Student: The target is a DUF4250 domain-containing protein from Clostridium: MIIDKDQIRNMNPYILLSLVNTKLRDEFENLKDFCKTYDLKEDEIITKMKTIDYKYDSEINQFTSI

The starting binder is an antibody Fv: VH: EVQLVQSGAEVKKPGESLKISCKGSGYNFASYPYGWVRQMPGKGLEWMGIIDPKDSIIRYSPSFQGQVTISADKSITTAYLQWSSLKASDTAMYYCARGDRYTLTGAFGLWGQGTLVTVSS VL: DIVMTQTPLSSPVTLGQPASISCRSSQSLLDLSPLKPLSWLQQRPGQPPRLLIYEISNRFSGVPDRFSGSGAGTDFTLKISRVEAEDVGVYYCMQKILSRSTFGGGTKVEIK

Structure prediction before any mutation:
Amino acid sequence: MIIDKDQIRNMNPYILLSLVNTKLRDEFENLKDFCKTYDLKEDEIITKMKTIDYKYDSEINQFTSI
Amino acid sequence: EVQLVQSGAEVKKPGESLKISCKGSGYNFASYPYGWVRQMPGKGLEWMGIIDPKDSIIRYSPSFQGQVTISADKSITTAYLQWSSLKASDTAMYYCARGDRYTLTGAFGLWGQGTLVTVSS
Amino acid sequence: DIVMTQTPLSSPVTLGQPASISCRSSQSLLDLSPLKPLSWLQQRPGQPPRLLIYEISNRFSGVPDRFSGSGAGTDFTLKISRVEAEDVGVYYCMQKILSRSTFGGGTKVEIK
Repeated sequence: MIIDKDQIRNMNPYILLSLVNTKLRDEFENLKDFCKTYDLKEDEIITKMKTIDYKYDSEINQFTSI
Repeated sequence: EVQLVQSGAEVKKPGESLKISCKGSGYNFASYPYGWVRQMPGKGLEWMGIIDPKDSIIRYSPSFQGQVTISADKSITTAYLQWSSLKASDTAMYYCARGDRYTLTGAFGLWGQGTLVTVSS
Repeated sequence: DIVMTQTPLSSPVTLGQPASISCRSSQSLLDLSPLKPLSWLQQRPGQPPRLLIYEISNRFSGVPDRFSGSGAGTDFTLKISRVEAEDVGVYYCMQKILSRSTFGGGTKVEIK
């Protein structure tokens, strides 16, 4: 699976949510580690998730609905 | 242990104000959203709105926008539903519910016991 | 706003027989949100609602396996494989998209 900044910007936010939550559940301790591994900006992902009313919950390491 | 406890039943007259409460305990209150649901006597459920206490984000049903105020106080782990001027048609059971953070859509997995509000002359 | 329409309004059922409850949305829920934004609630007489099914077909914690959900697009179904006395109550479907929800009108399940 190839993840880069241009794909993130153009990705449907629900597809991005599923992708990121799967990786956080299975492979990464937190959002910072995910972003570091894929050279992504944490703020960009957070902002895109806010467009569908999702926020990062660090206690369970997932984006969760409002 | 994990629960939502609502304030007691209210008997009010038209034109009076009212603020009812929903206190969450046994968990980190601010980490979850809280919804309010109306059930008029003998009728079905109507979604009124939801609040995220962490960011103070509020979403209202179009039917209730401008009719009620939803708020929360993180310091006492309590969500509120408020009327500035009650009408007889506000007579109903009011439930609060907490959105679940382990479901993708935040389905309402925890419910308060309800607060009966009666508005009559 | 997304309108949720339930049928039947009332479902009298003989103990031990199946019940089937239908919910139809005014717009395709999976086109608006691929996250399966449909849940089912049960409200027993005199009790608050409780969550039965989330994400169309997943049973919530503590819900017996005689309850199942299915559906896609605009058409969703809750089935009770063998109705028990404790299943008497009103069942509601609910959608939640962009932090906004609507309920179906409810289906009363009762023993005949």

How does it sit?

Tutor: The structures and binding effects here all come from computation, not measurement. Numbering is sequential along each chain; H: and L: mark the heavy and light chains, and target residues have no prefix.

The heavy chain supplies salt bridges: H:D52 to K55, H:R59 to D53, and H:R101 to D57 and E59. H:P33 and H:I57 rest against I66. In the light chain, L:S33, L:P34 and L:L35 gather around the helical residue Y14, while CDR-L3 reaches I52, D53 and I66.

Student: What does H:K54E do?

Tutor: It gives a predicted gain. The CDR-H2 lysine has no steady target contact, whereas glutamate forms a salt bridge with K55. Placing an opposite charge beside K55 probably outweighs the loss of H:R101's packing against T64. This candidate becomes the parent.

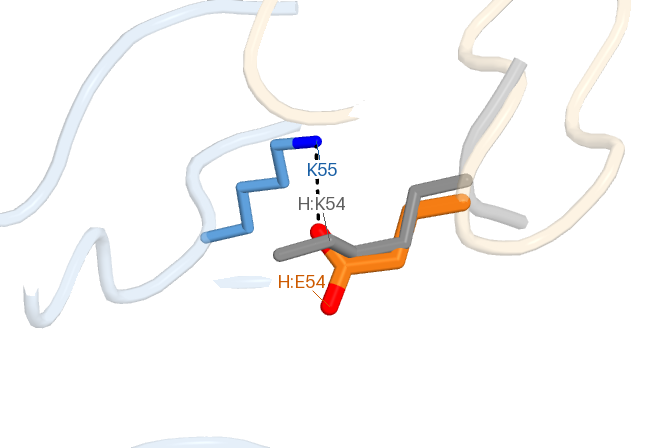
H:K54E beside K55, with the old side chain gray, the new one orange and target residues blue. The close-ups each come from a single predicted structure, whose polar contacts are dashed; the text counts only contacts that most of the models share.

Student: What about H:L104R+L:D31E?

Tutor: The pair is predicted to diminish binding, so the parent stays. Position H:104 in CDR-H3 keeps its backbone hydrogen bond to Y54, and L:31 in CDR-L1 has no steady contact either way. The contacts don't explain the loss.

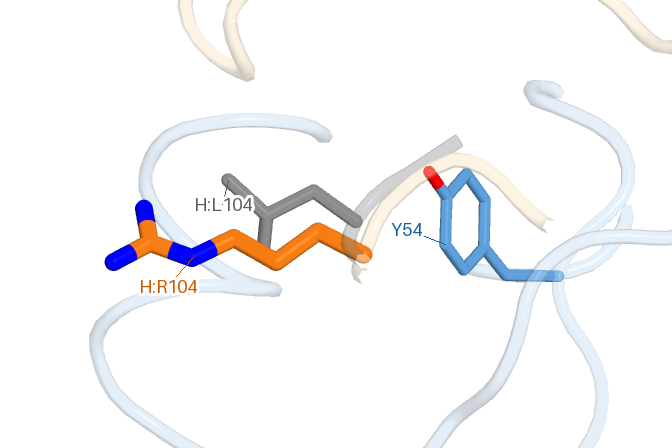
H:L104R with target residue Y54.

Student: And H:N28S+L:P34A?

Tutor: A large predicted loss. In the parent, H:N28 in CDR-H1 hydrogen-bonds to E59 and L:P34 lies against Y14. Smaller side chains may give up both contacts, but the candidate cannot be placed reliably, and neither mutation can be singled out.

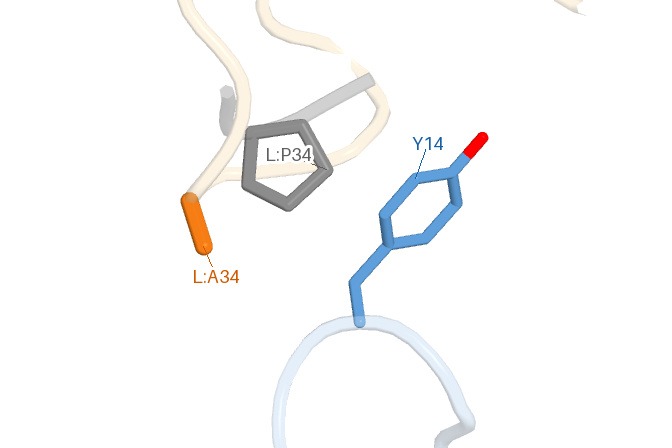
L:P34A near Y14, with the variant laid onto the parent's pose.

Student: How does H:G99P+H:L104R fare?

Tutor: Predicted binding is essentially unchanged, and the parent is kept. Neither glycine nor proline at H:99 in CDR-H3 steadily contacts the target, and H:104 retains its backbone bond to Y54. Elsewhere, H:D52 leaves I66 and L:K96 loses a hydrogen bond to S65, with no evident net cost.

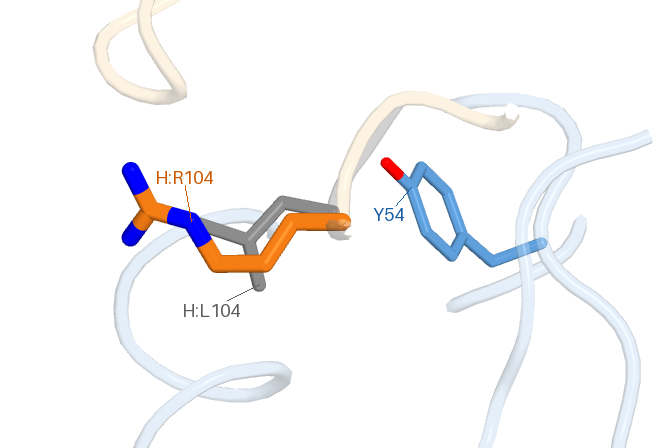
H:L104R shown alongside Y54.

Student: What happens with L:S33N+L:L98G?

Tutor: Together they are predicted to boost binding greatly. Asparagine at L:33 stays against Y14, and its longer amide side chain adds a hydrogen bond to Y54. Glycine at L:98 trades leucine's packing against I52 for a backbone hydrogen bond to S65, perhaps because less bulk lets the loop approach.

The heavy chain adjusts too: H:D55 pairs with K55, and H:L104 meets Q62 and the S65 backbone, although contacts such as H:N28's hydrogen bond to E59 disappear. The credit belongs to the pair, and both mutations carry forward.

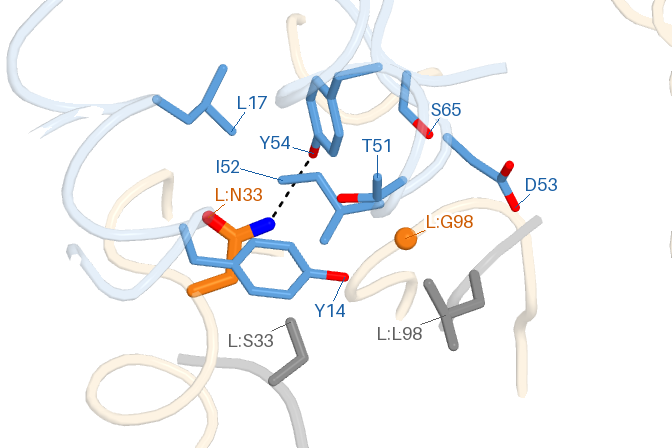
L:L98G and L:S33N among target residues including Y14, I52, Y54 and S65.

Student: And H:L104R alone, on this parent?

Tutor: The predicted loss is large. The backbone bond to S65 survives, but arginine lies against T64, whereas leucine lies against Q62. A long, charged side chain may fit poorly in this version of the loop.

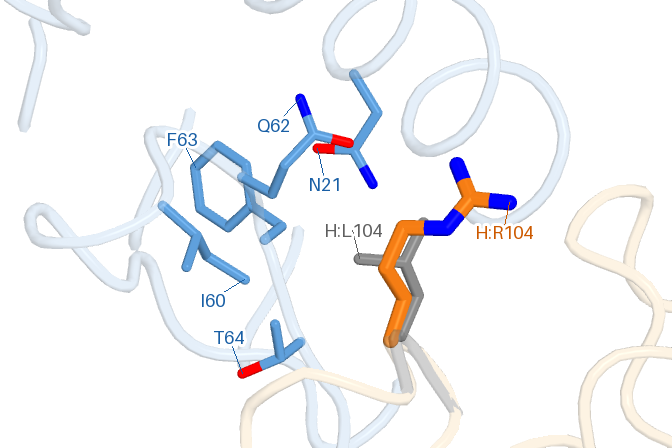
H:L104R amid N21, I60, Q62, F63 and T64.

Student: What comes of H:I57E+L:N33S+L:G98Q?

Tutor: It is predicted to diminish binding sharply, leaving no dependable pose. The parent uses these positions to pack against I66 and Y14 and to hydrogen-bond with Y54 and S65. Charge beside hydrophobic I66, a shorter reach toward Y54 or renewed bulk at L:98 could each contribute.

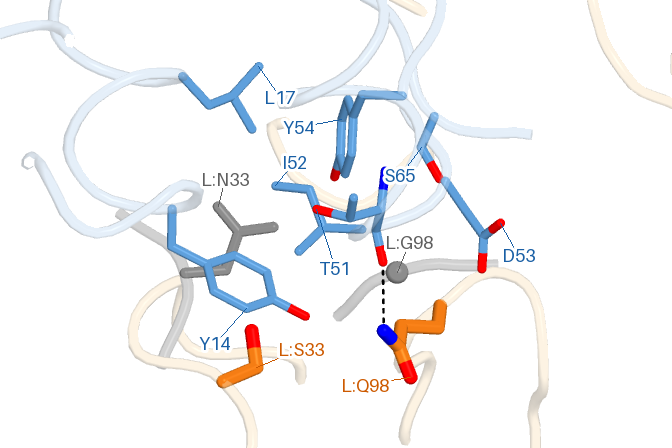
L:G98Q and L:N33S, with target residues including Y14, Y54 and S65.

Student: How about H:P33A+H:E54D+H:L104F?

Tutor: That brings a large predicted loss. The parent's proline touches I66, its glutamate pairs with K55, and its leucine meets Q62. Shortening the first two and enlarging the third might spoil the fit, but the pose is too uncertain to show new contacts.

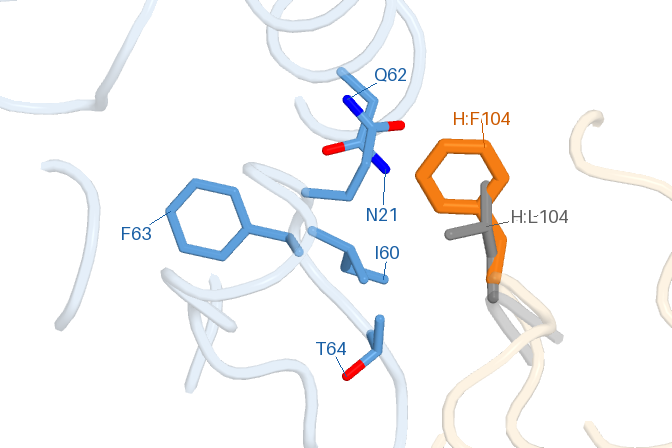
H:L104F laid onto the parent's pose, near N21, I60, Q62, F63 and T64.

Student: What does L:D31E do by itself?

Tutor: Predicted binding holds level, so the parent remains. Neither acid makes a lasting target contact, which probably explains why the extra methylene matters little here.

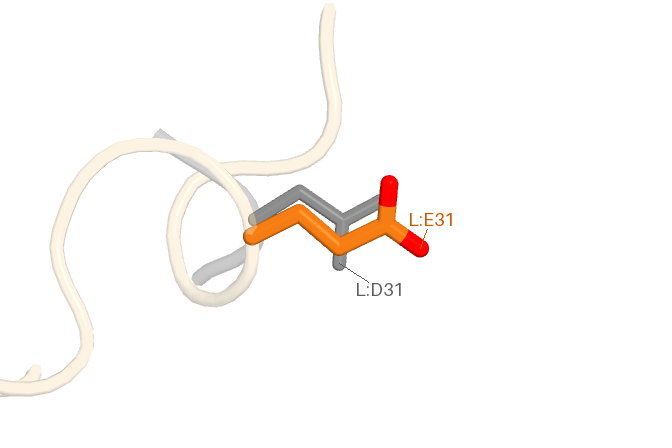
L:D31E, with no target residue close enough to draw.

Student: And H:R59S+H:R101H+L:G98N?

Tutor: A steep predicted loss, with no trustworthy pose. The parent's arginines pair with D53, D57 and E59, and serine and mostly neutral histidine are unlikely to replace those salt bridges. Asparagine may also disturb L:98's backbone bond to S65, so charge need not be the whole explanation.

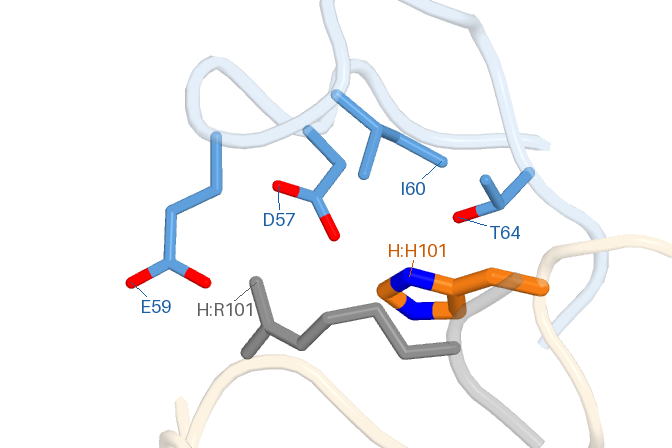
H:R101H with D57, E59, I60 and T64.

Student: What follows from H:P33A+H:I57M+H:Y102W?

Tutor: These mutations are predicted to diminish binding greatly. In the parent, H:P33 and H:I57 touch I66, and H:Y102 touches I60. The replacements are largely hydrophobic too, suggesting that shape matters, though there is no reliable structure to confirm it.

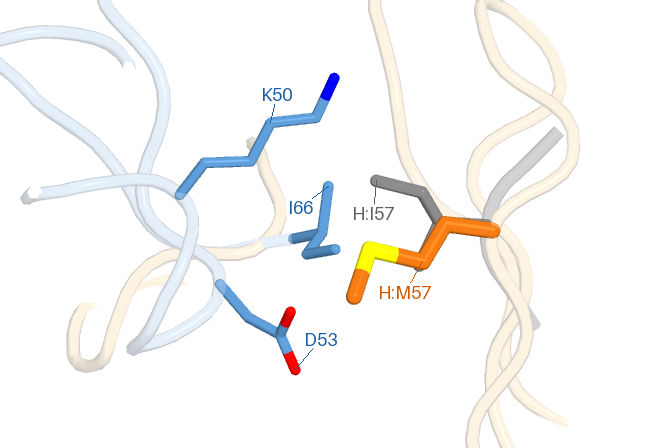
H:I57M laid onto the parent's pose, beside K50, D53 and I66.

Student: How does H:L104S+L:S99K turn out?

Tutor: It suffers a large predicted loss, and its placement is uncertain. Serine offers less surface than leucine for Q62, while lysine may crowd the spot where small L:S99 hydrogen-bonds to D53 and touches I66. Either could be responsible.

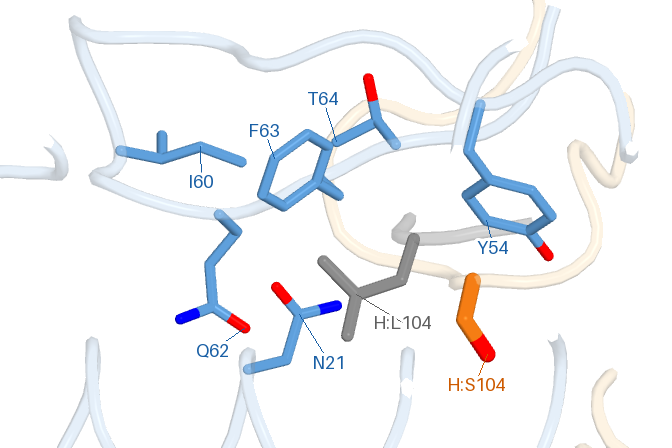
H:L104S among target residues including Y54, Q62 and T64.

Student: What about L:P34L?

Tutor: This single mutation is predicted to diminish binding markedly. Proline nestles against Y14, I15 and S18, whereas leucine only grazes T22. L:N33 also loses Y14 and Y54, and L:G98 loses its bond to S65. New contacts elsewhere, including L:L32 against Y14, don't compensate. Proline's compact, rigid ring probably holds CDR-L1 against the helix.

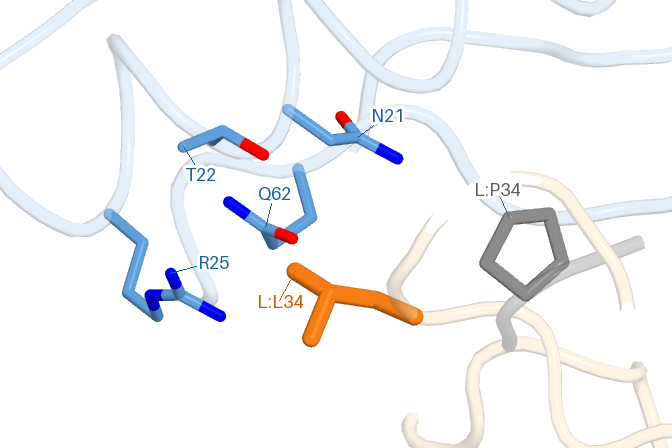
L:P34L near N21, T22, R25 and Q62, with the old binder laid onto the new pose.

Student: And H:E54Y+L:S99V?

Tutor: The result is a large predicted loss. Tyrosine scarcely contacts K55, giving up the salt bridge. Valine still rests against D53 and I66 but lacks serine's hydroxyl for bonding to D53. Two polar interactions vanish together, so their costs can't be separated.

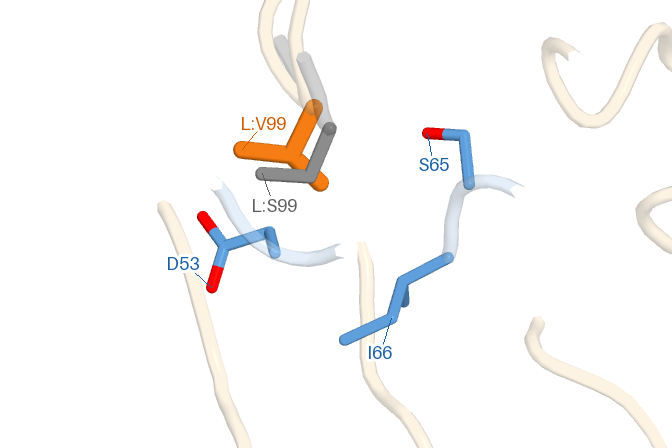
L:S99V with D53, S65 and I66.

Student: What does H:G99P+H:L104R+L:D31E give?

Tutor: A predicted gain, and all three carry forward. H:99 and L:31 still make no steady target contact. Arginine at H:104 keeps leucine's Q62 packing and S65 backbone bond, despite lying near positively charged R25, and H:R101 gains packing against E59 and I60.

On the same parent, H:L104R alone is a large predicted loss and L:D31E alone is neutral, so the effect depends on context. Proline might shape CDR-H3 to accommodate arginine, but it is never tried alone, and the contacts explain the gain only partly.

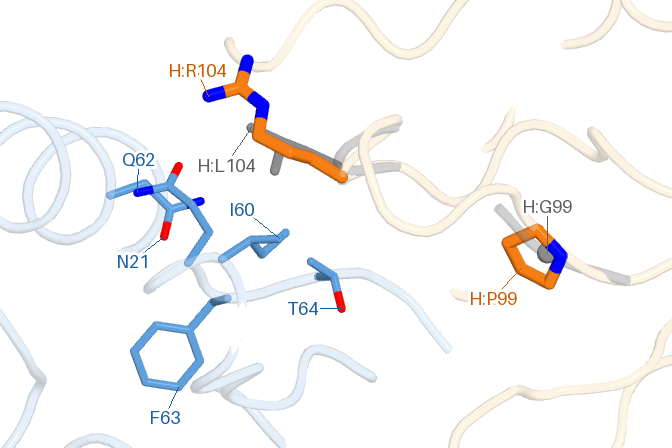
H:L104R and H:G99P with N21, I60, Q62, F63 and T64.

Student: Which design is best overall?

Tutor: That last candidate, with a large predicted gain over the start and a confidently modelled interface. It carries H:K54E+H:G99P+H:L104R+L:D31E+L:S33N+L:L98G: VH: EVQLVQSGAEVKKPGESLKISCKGSGYNFASYPYGWVRQMPGKGLEWMGIIDPEDSIIRYSPSFQGQVTISADKSITTAYLQWSSLKASDTAMYYCARPDRYTRTGAFGLWGQGTLVTVSS VL: DIVMTQTPLSSPVTLGQPASISCRSSQSLLELNPLKPLSWLQQRPGQPPRLLIYEISNRFSGVPDRFSGSGAGTDFTLKISRVEAEDVGVYYCMQKIGSRSTFGGGTKVEIK

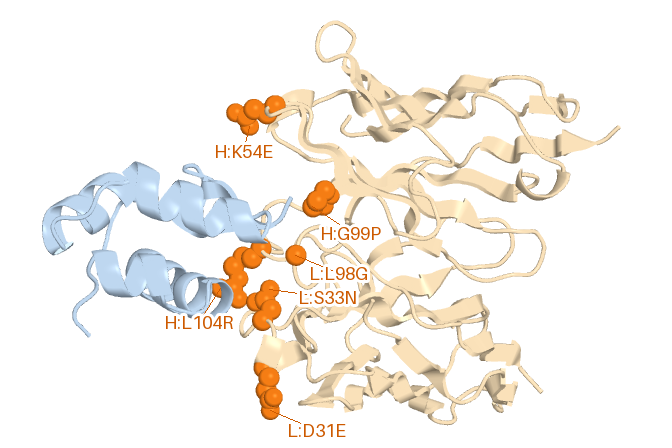
The final complex, with the target pale blue, the binder pale orange and side chains that differ from the start as orange spheres.

Student: So what does this target want from a binder?

Tutor: The predictions favor complementary charges: acids at H:52, H:54 and H:55 around K55, and arginines at H:59 and H:101 facing D53 and D57. Against the Y14 helix they favor proline at L:34, flanked by L:L35 and an asparagine at L:33 that bonds to Y54. Near D53 and S65 they favor small residues, glycine at L:98 and hydrogen-bonding serine at L:99. H:P33 and H:Y102 supply ring packing against I66 and I60. Many of these preferences rest on combined mutations and remain tentative.

The predictions argue against replacing L:P34, enlarging L:98 or L:99, or removing the salt bridges. At H:104 they favor keeping the Q62 packing and S65 backbone bond, with arginine coming out ahead only alongside both H:G99P and L:D31E.